Engineer: A histidine in a loop stands out in this site, which is otherwise made of helices and strands. It belongs to the DUF721 domain-containing protein from Inhella.

The target sequence is: MSGPRYLHRPLRPTVPAAVPVSQALQAHAGLVHLTQMAQAAQARLTTVKKGLPVSMHGSLVAGAVDEEGWTLLVTSAAAAAKLRQFQPQLQALLQARFGPGLLRIKRTV

The starting minibinder, 72 residues long, is: SVEIFISIKNQLEYLYEQAKSEEAKEKIKRLLREIIEHLERMEKEAKDEEDREIIRRLKEMFERALKKAESQ

The two are predicted to dock like this:
């Protein structure tokens, strides 16, 4: 029998590559600083999550970093109330790792 | 990586709220448009339908942020 050979079907080709945040975004000079600030915001969120019960993690979103500190955005009124009770402890945790700075807690819809 | 894009969106919205000049607001809107264009390119180059859908949803998120900024 002489017919065309079929190559093996590719195995599942997916490793889920982390979509690179962006070599292309970093190629735009105006976006490099923005990406660095976003990375700093996410590092702070990761740190805060270590100081909180897992049940609260889903209500938390990283907000803005600025010269005064960092904003933790909260999507639940119940979570916001609990976070205010933890604020001094969470701020101390963040300051130990990232240096001086305020933890601002803001409710977002 | 999706989380980084969400953080970028939140940072830009914060900067827009703090902006005190129309020049600063226009710069932020230009950055939003550049990000949307980049995500469109990523969507076209994606090889996996799951990745393409994730990128499409990110693009929609930034389109909403731009529309909000344009309406003030």
């Amino acid at each position: 029998m002489s017919g065309p050979r079929y190559l093996h079907r590719p195995l599942r080709p997916t490793v889920p590559a982390a979509v690179p945040v962006s070599q292309a975004l970093q190629a735009h000079a105006g976006l490099v600083h923005l990406t660095q600030m976003a990375q700093a915001a996410q590092a702070r969120l990761t740190t805060v999550k270590k100081g909180l019960p897992v049940s609260m993690h889903g209500s938390l979103v990283a907000g803005a970093v600025d010269e005064e500190g960092w904003t933790l955005l909260v999507t639940s009124a119940a979570a916001a109330a609990k976070l205010r009770q933890f604020q001094p402890q969470l701020q101390a945790l963040l300051q130990a790792r990232f240096g001086p700075g305020l933890l601002r807690i803001k409710r977002t819809v | 990586s999706v989380e980084i894009f969400i953080s970028i969106k939140n940072q830009l919205e914060y900067l827009y709220e703090q902006a005190k000049s129309e020049e600063a607001k226009e710069k932020i809107k230009r950055l939003l448009r550049e990000i949307i264009e980049h995500l469109e390119r990523m969507e076209k180059e994606a090889k996996d339908e799951e990745d393409r859908e994730i990128i499409r949803r990110l693009k929609e998120m930034f389109e909403r942020a731009l529309k909000k900024a344009e309406s003030q």

How do they fit together?

Analyst: The binder's first helix lies across the target's Leu34–Gln42 helical stretch and the strand around Ala64. Its second helix meets target Ala24, Leu25 and Leu31, near that histidine, His28. The structures and binding effects here, however believable, are computed and not measured.

Engineer: What does Phe5→Ala do to the binder?

Analyst: Predicted binding is reduced. Phe5, on the first helix, has no consistent target contact, and alanine only grazes target Val21. The pose shifts, bringing binder Ile8 and Ile35 against target Leu25. These contacts don't explain the loss; perhaps the ring supports the binder's own packing.

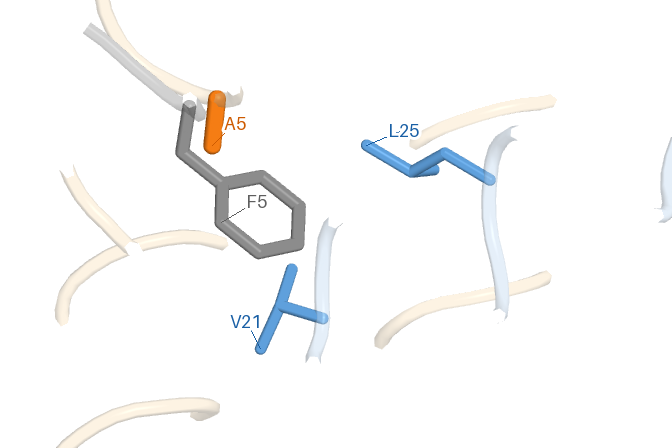
Phe5→Ala near target Val21 and Leu25, with the old side chain gray, the new one orange and target residues blue, as in all close-ups. The close-ups each come from a single predicted structure, whose polar contacts are dashed; some don't hold up in repeat predictions, and the text doesn't count them.

Engineer: And Gln11→Phe?

Analyst: That brings a large predicted loss. Gln11 rests against target Leu34, Met37 and Ala64 while hydrogen-bonding to the backbone of Val65. Phenylalanine cannot make that bond, and the mutant has no reliable placement.

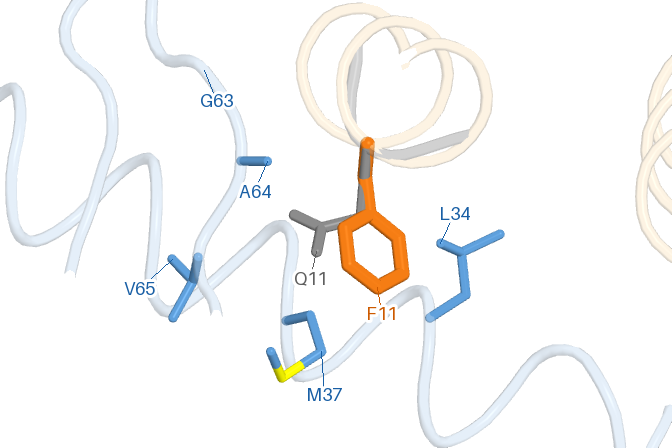
Gln11→Phe, laid onto the earlier pose, with target Leu34, Met37, Ala64 and Val65.

Engineer: What about the smaller Gln11→Val?

Analyst: It is also a much poorer predicted binder, with an uncertain pose. Since large and small nonpolar replacements both lose, glutamine's reach and hydrogen-bonding amide probably matter.

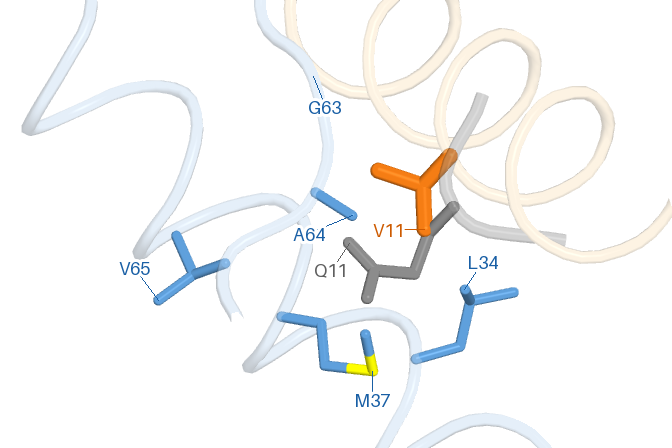
Gln11→Val with target Leu34, Met37, Ala64 and Val65.

Engineer: How does Glu3→Gly + Glu34→Ile fare?

Analyst: Predicted binding is improved, and this becomes the running best. Position 3 keeps its backbone hydrogen bond to target Gln42. On the second helix, Glu34 only brushes target His28 and Leu31, whereas isoleucine sits against His28. The pose shifts, so binder Phe5 and Met42 meet target Val21, and binder Ile55 meets Ala17. A nonpolar surface may suit the histidine ring, but neither mutation can be credited alone.

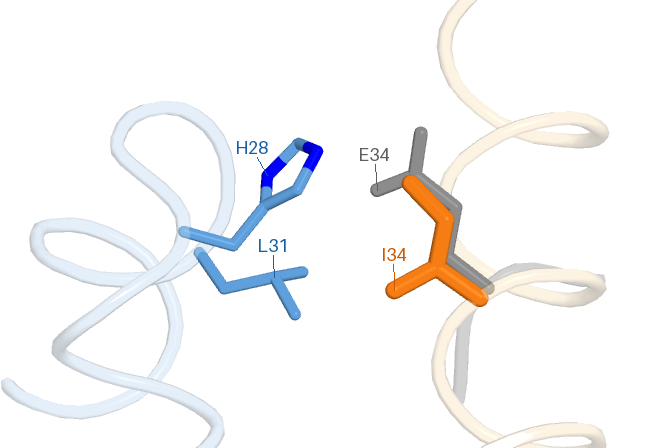
Glu34→Ile with target His28 and Leu31.

Engineer: From there, Gly3→Arg + Ile34→Val?

Analyst: Predicted binding is sharply reduced. Arginine loses the backbone bond and hardly reaches target Gln42. Valine still contacts target His28, while binder Ile55 leaves Ala17. Either the bulky, charged arginine or the shorter valine could be responsible.

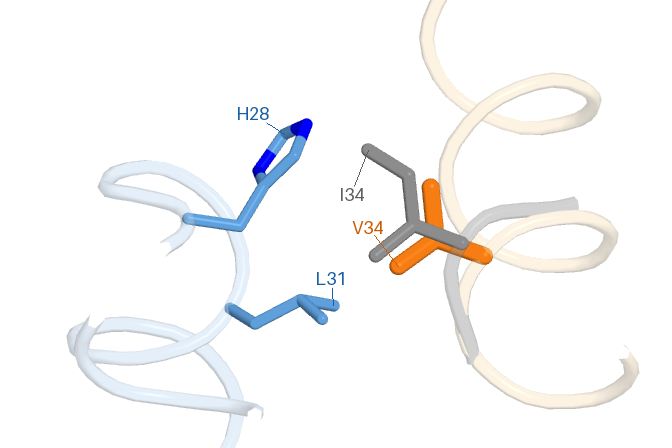
Ile34→Val with target His28 and Leu31.

Engineer: What happens with Phe5→Trp?

Analyst: Predicted binding is essentially unchanged, so the running best keeps Phe5. Tryptophan retains the contact with target Val21 and adds Leu25, while binder Ile55 loses Ala17. There seems to be room for a larger ring, without a net benefit.

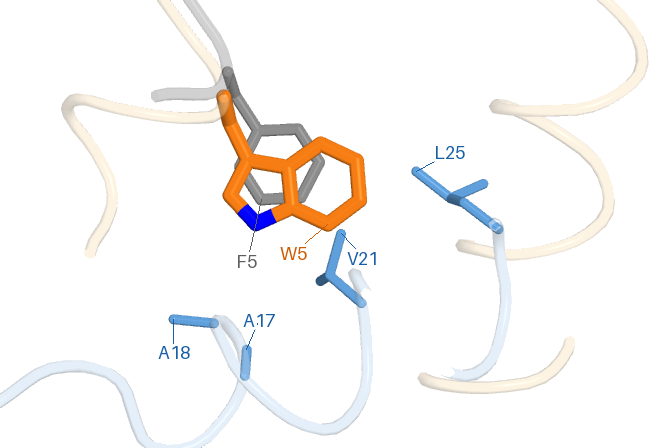
Phe5→Trp with target Ala17, Ala18, Val21 and Leu25.

Engineer: And Ser7→Met?

Analyst: The predicted loss is large. Ser7, on the first helix, sits against target Ala38 and hydrogen-bonds to Gln42. With methionine, no dependable pose emerges. The long side chain may not fit where the helices approach so closely.

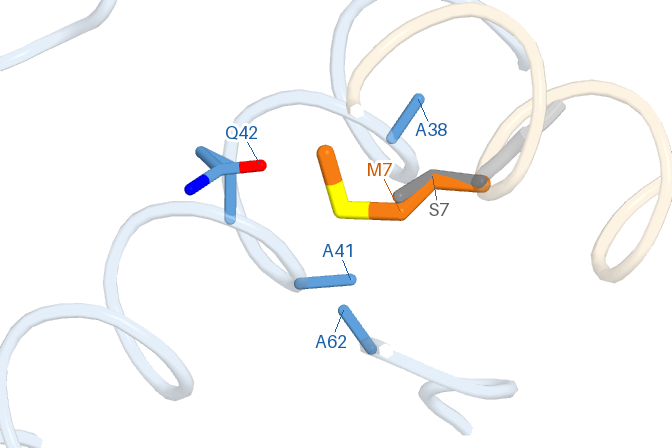
Ser7→Met with target Ala38, Ala41, Gln42 and Ala62.

Engineer: What comes of Phe5→Ile + Ile34→Tyr?

Analyst: This mutant is a far poorer predicted binder. The original residues contact target Val21 and His28, respectively, and the new pair leaves the pose uncertain. Losing the ring at 5 or adding one at 34 could each disturb the fit.

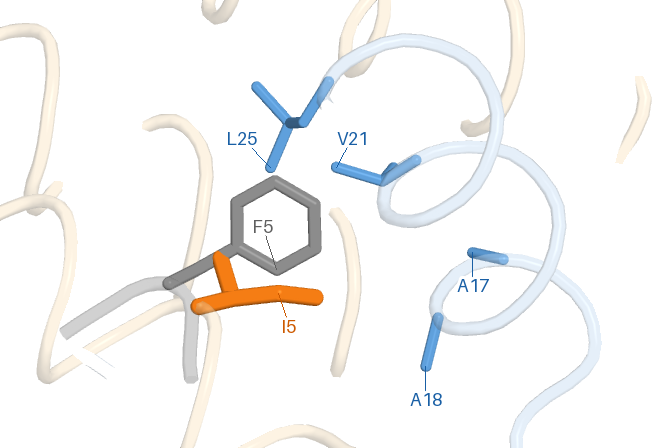
Phe5→Ile with target Ala17, Ala18, Val21 and Leu25.

Engineer: How about Tyr14→Ser + His38→Met?

Analyst: Predicted binding is greatly reduced. Tyr14 covers target Ala64 and Asp66 and hydrogen-bonds to that aspartate, while His38 lies against target Ala24. The mutant cannot be placed reliably. Serine is probably too short to replace tyrosine, though methionine may contribute to the loss.

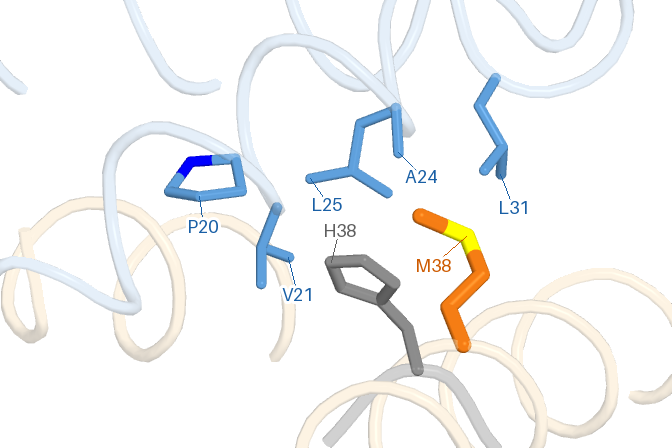
His38→Met with target Val21, Ala24, Leu25 and Leu31.

Engineer: What does Ser7→Trp give?

Analyst: A large predicted loss, with no settled pose. Tryptophan removes the hydroxyl that bonds to target Gln42 and puts a broad ring where serine meets Ala38. As with methionine, crowding is a plausible cause.

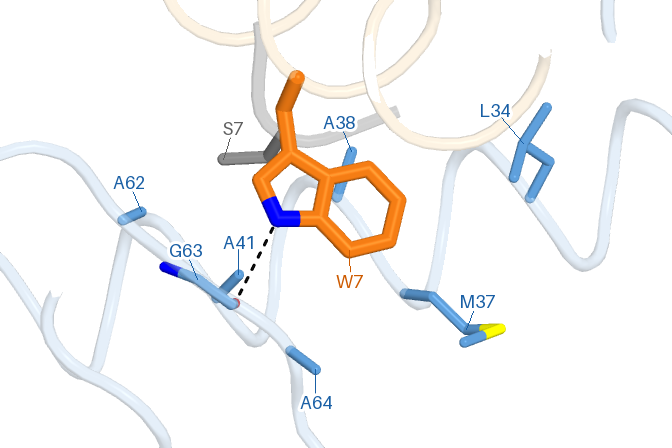
Ser7→Trp with target Met37, Ala38, Ala41 and Ala62.

Engineer: And Ile4→Asp + Ser7→Lys?

Analyst: Predicted binding is strongly reduced, and the pose is unresolved. Ile4 lies along target Gln39 and Gln42 in the running best. Aspartate replaces that nonpolar surface with a charge, while lysine brings length and charge beside target Ala38. Either could be costly, since burying an unpaired charge is unfavorable.

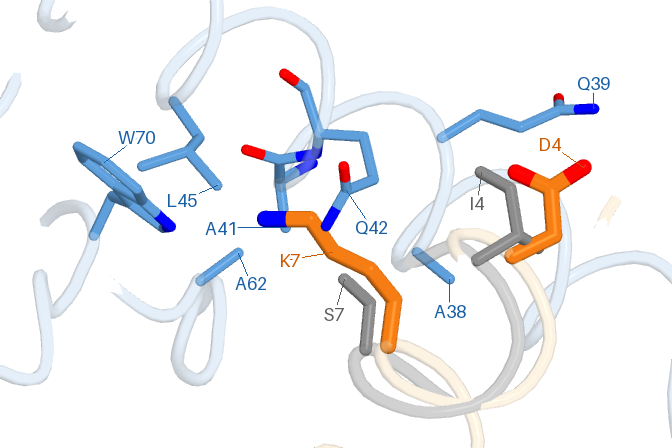
Ile4→Asp + Ser7→Lys, laid onto the earlier pose, with target Ala38, Gln39, Ala41 and Gln42.

Engineer: What about Leu12→Phe + Leu31→Ser?

Analyst: That makes a much poorer predicted binder. Binder Leu12 touches target Leu34, and binder Leu31 touches the target's Gly30 and Leu31. The mutant's position is uncertain. Phenylalanine may crowd this hydrophobic patch, or serine may leave it uncovered.

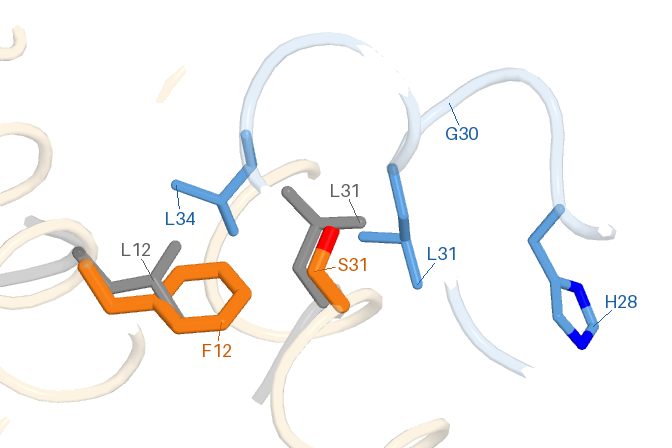
Leu12→Phe + Leu31→Ser with target His28, Gly30, Leu31 and Leu34.

Engineer: How does Asn10→Arg + Ile34→Phe do?

Analyst: It shows a steep predicted loss, without a trustworthy pose. Asn10 hydrogen-bonds to the backbone of target Ala62 and touches Leu73, a geometry the longer arginine may not reproduce. Phenylalanine may also fit poorly against target His28, but the two effects cannot be separated.

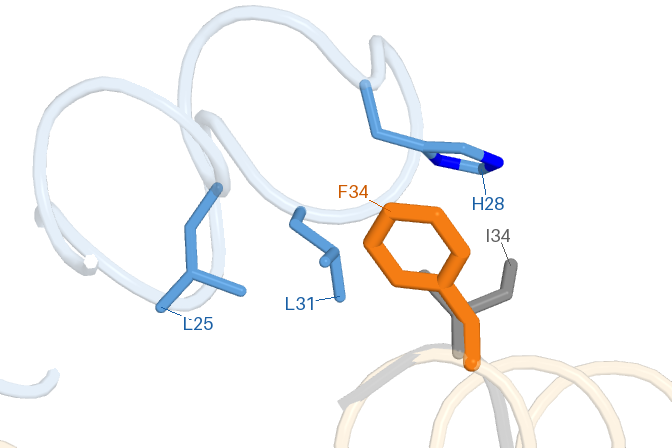
Ile34→Phe, laid onto the earlier pose, with target Leu25, His28 and Leu31.

Engineer: And Ser7→Ala?

Analyst: This is a better predicted binder and the new running best. Alanine nestles against target Ala38 and Gln42. Serine's hydrogen bond is gone, as are binder Gly3's bond to Gln42 and binder Ile55's contact with Ala17. So the hydroxyl is dispensable, and the losses with methionine and tryptophan more likely reflect size. Alanine also favors helix formation, which may help.

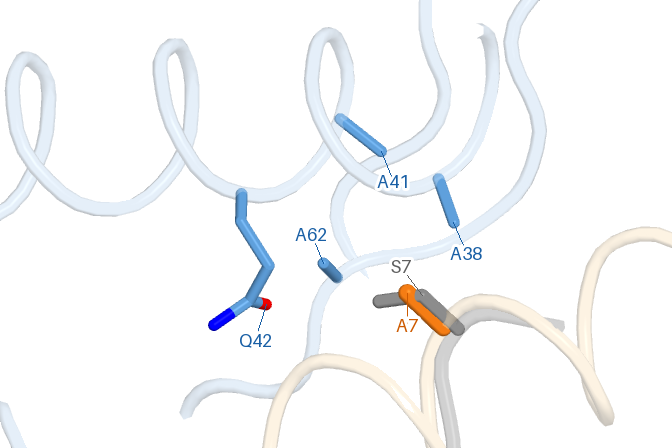
Ser7→Ala with target Ala38, Ala41, Gln42 and Ala62.

Engineer: What follows from Ile4→Leu + Ile8→Met?

Analyst: There is a predicted gain, and both mutations join the running best. Position 4 still meets target Ala38 and Gln39, and position 8 still meets Leu34 and Ala38, so the contacts don't explain it. Leucine and methionine lack isoleucine's branch near the backbone and may suit the helix better, though their separate contributions are unknown.

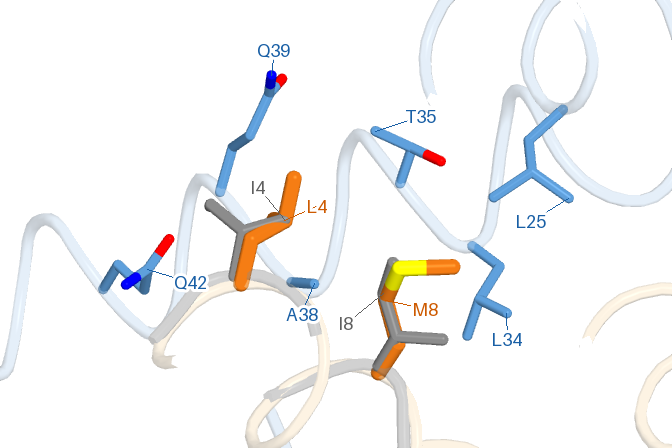
Ile4→Leu + Ile8→Met with target Leu34, Thr35, Ala38 and Gln39.

Engineer: And Leu4→Phe + Ala7→Leu?

Analyst: Predicted binding is heavily reduced, with no convincing pose. Both original residues contact target Ala38, and both replacements are larger. Crowding at 7 would match the earlier mutants, but phenylalanine could share the blame.

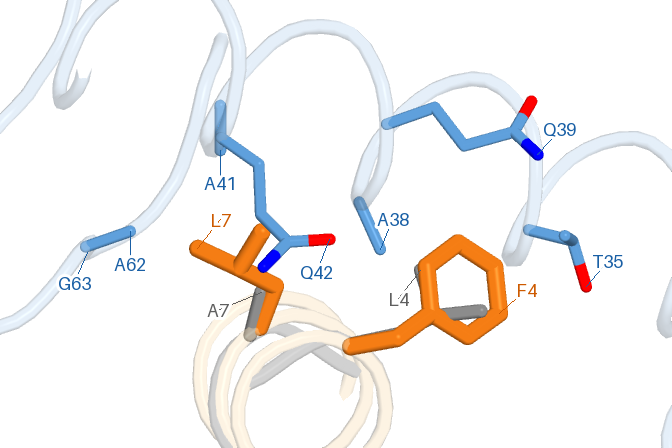
Leu4→Phe + Ala7→Leu, laid onto the earlier pose, with target Ala38, Gln39, Ala41 and Gln42.

Engineer: Which design is best overall?

Analyst: The one carrying Glu3→Gly + Ile4→Leu + Ser7→Ala + Ile8→Met + Glu34→Ile. It is a far better predicted binder than the start, with a confidently modelled interface.

Its sequence is: SVGLFIAMKNQLEYLYEQAKSEEAKEKIKRLLRIIIEHLERMEKEAKDEEDREIIRRLKEMFERALKKAESQ

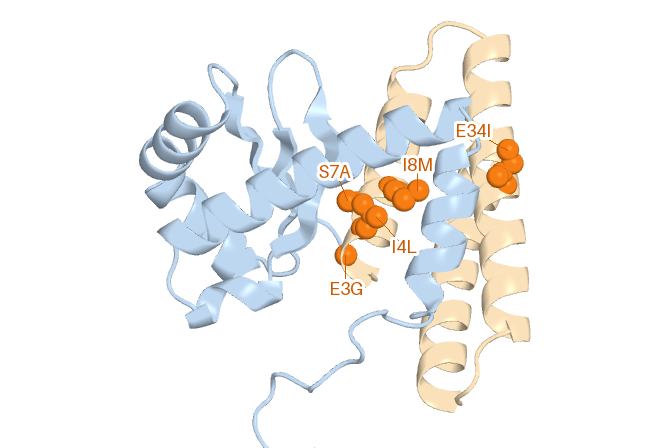
The final complex, with the target pale blue, the binder pale orange and side chains that differ from the start as orange spheres.

Engineer: So what does this target want from a binder?

Analyst: The predictions favor a tiny side chain at binder position 7, with alanine against target Ala38, flanked by nonpolar Leu4 and Met8. They favor keeping Gln11, which bonds to the target's Val65 backbone. Binder Asn10 and Tyr14 supply further hydrogen bonds to target Ala62 and Asp66, although neither is changed alone.

Hydrophobic contacts complete the modelled interface: binder Leu12 on target Leu34, binder Leu31 and Ile35 on target Leu31, and binder Ile34 on target His28. Binder Met42 and an aromatic ring at 5 cover target Val21.

The clearest things to avoid are bulk at 7, nonpolar replacements at 11 and trimming 5 to alanine. New charges at 3, 4, 7 or 10 and aromatic rings at 4, 12 or 34 also accompany predicted losses, but only in paired mutations, so those cautions are less certain.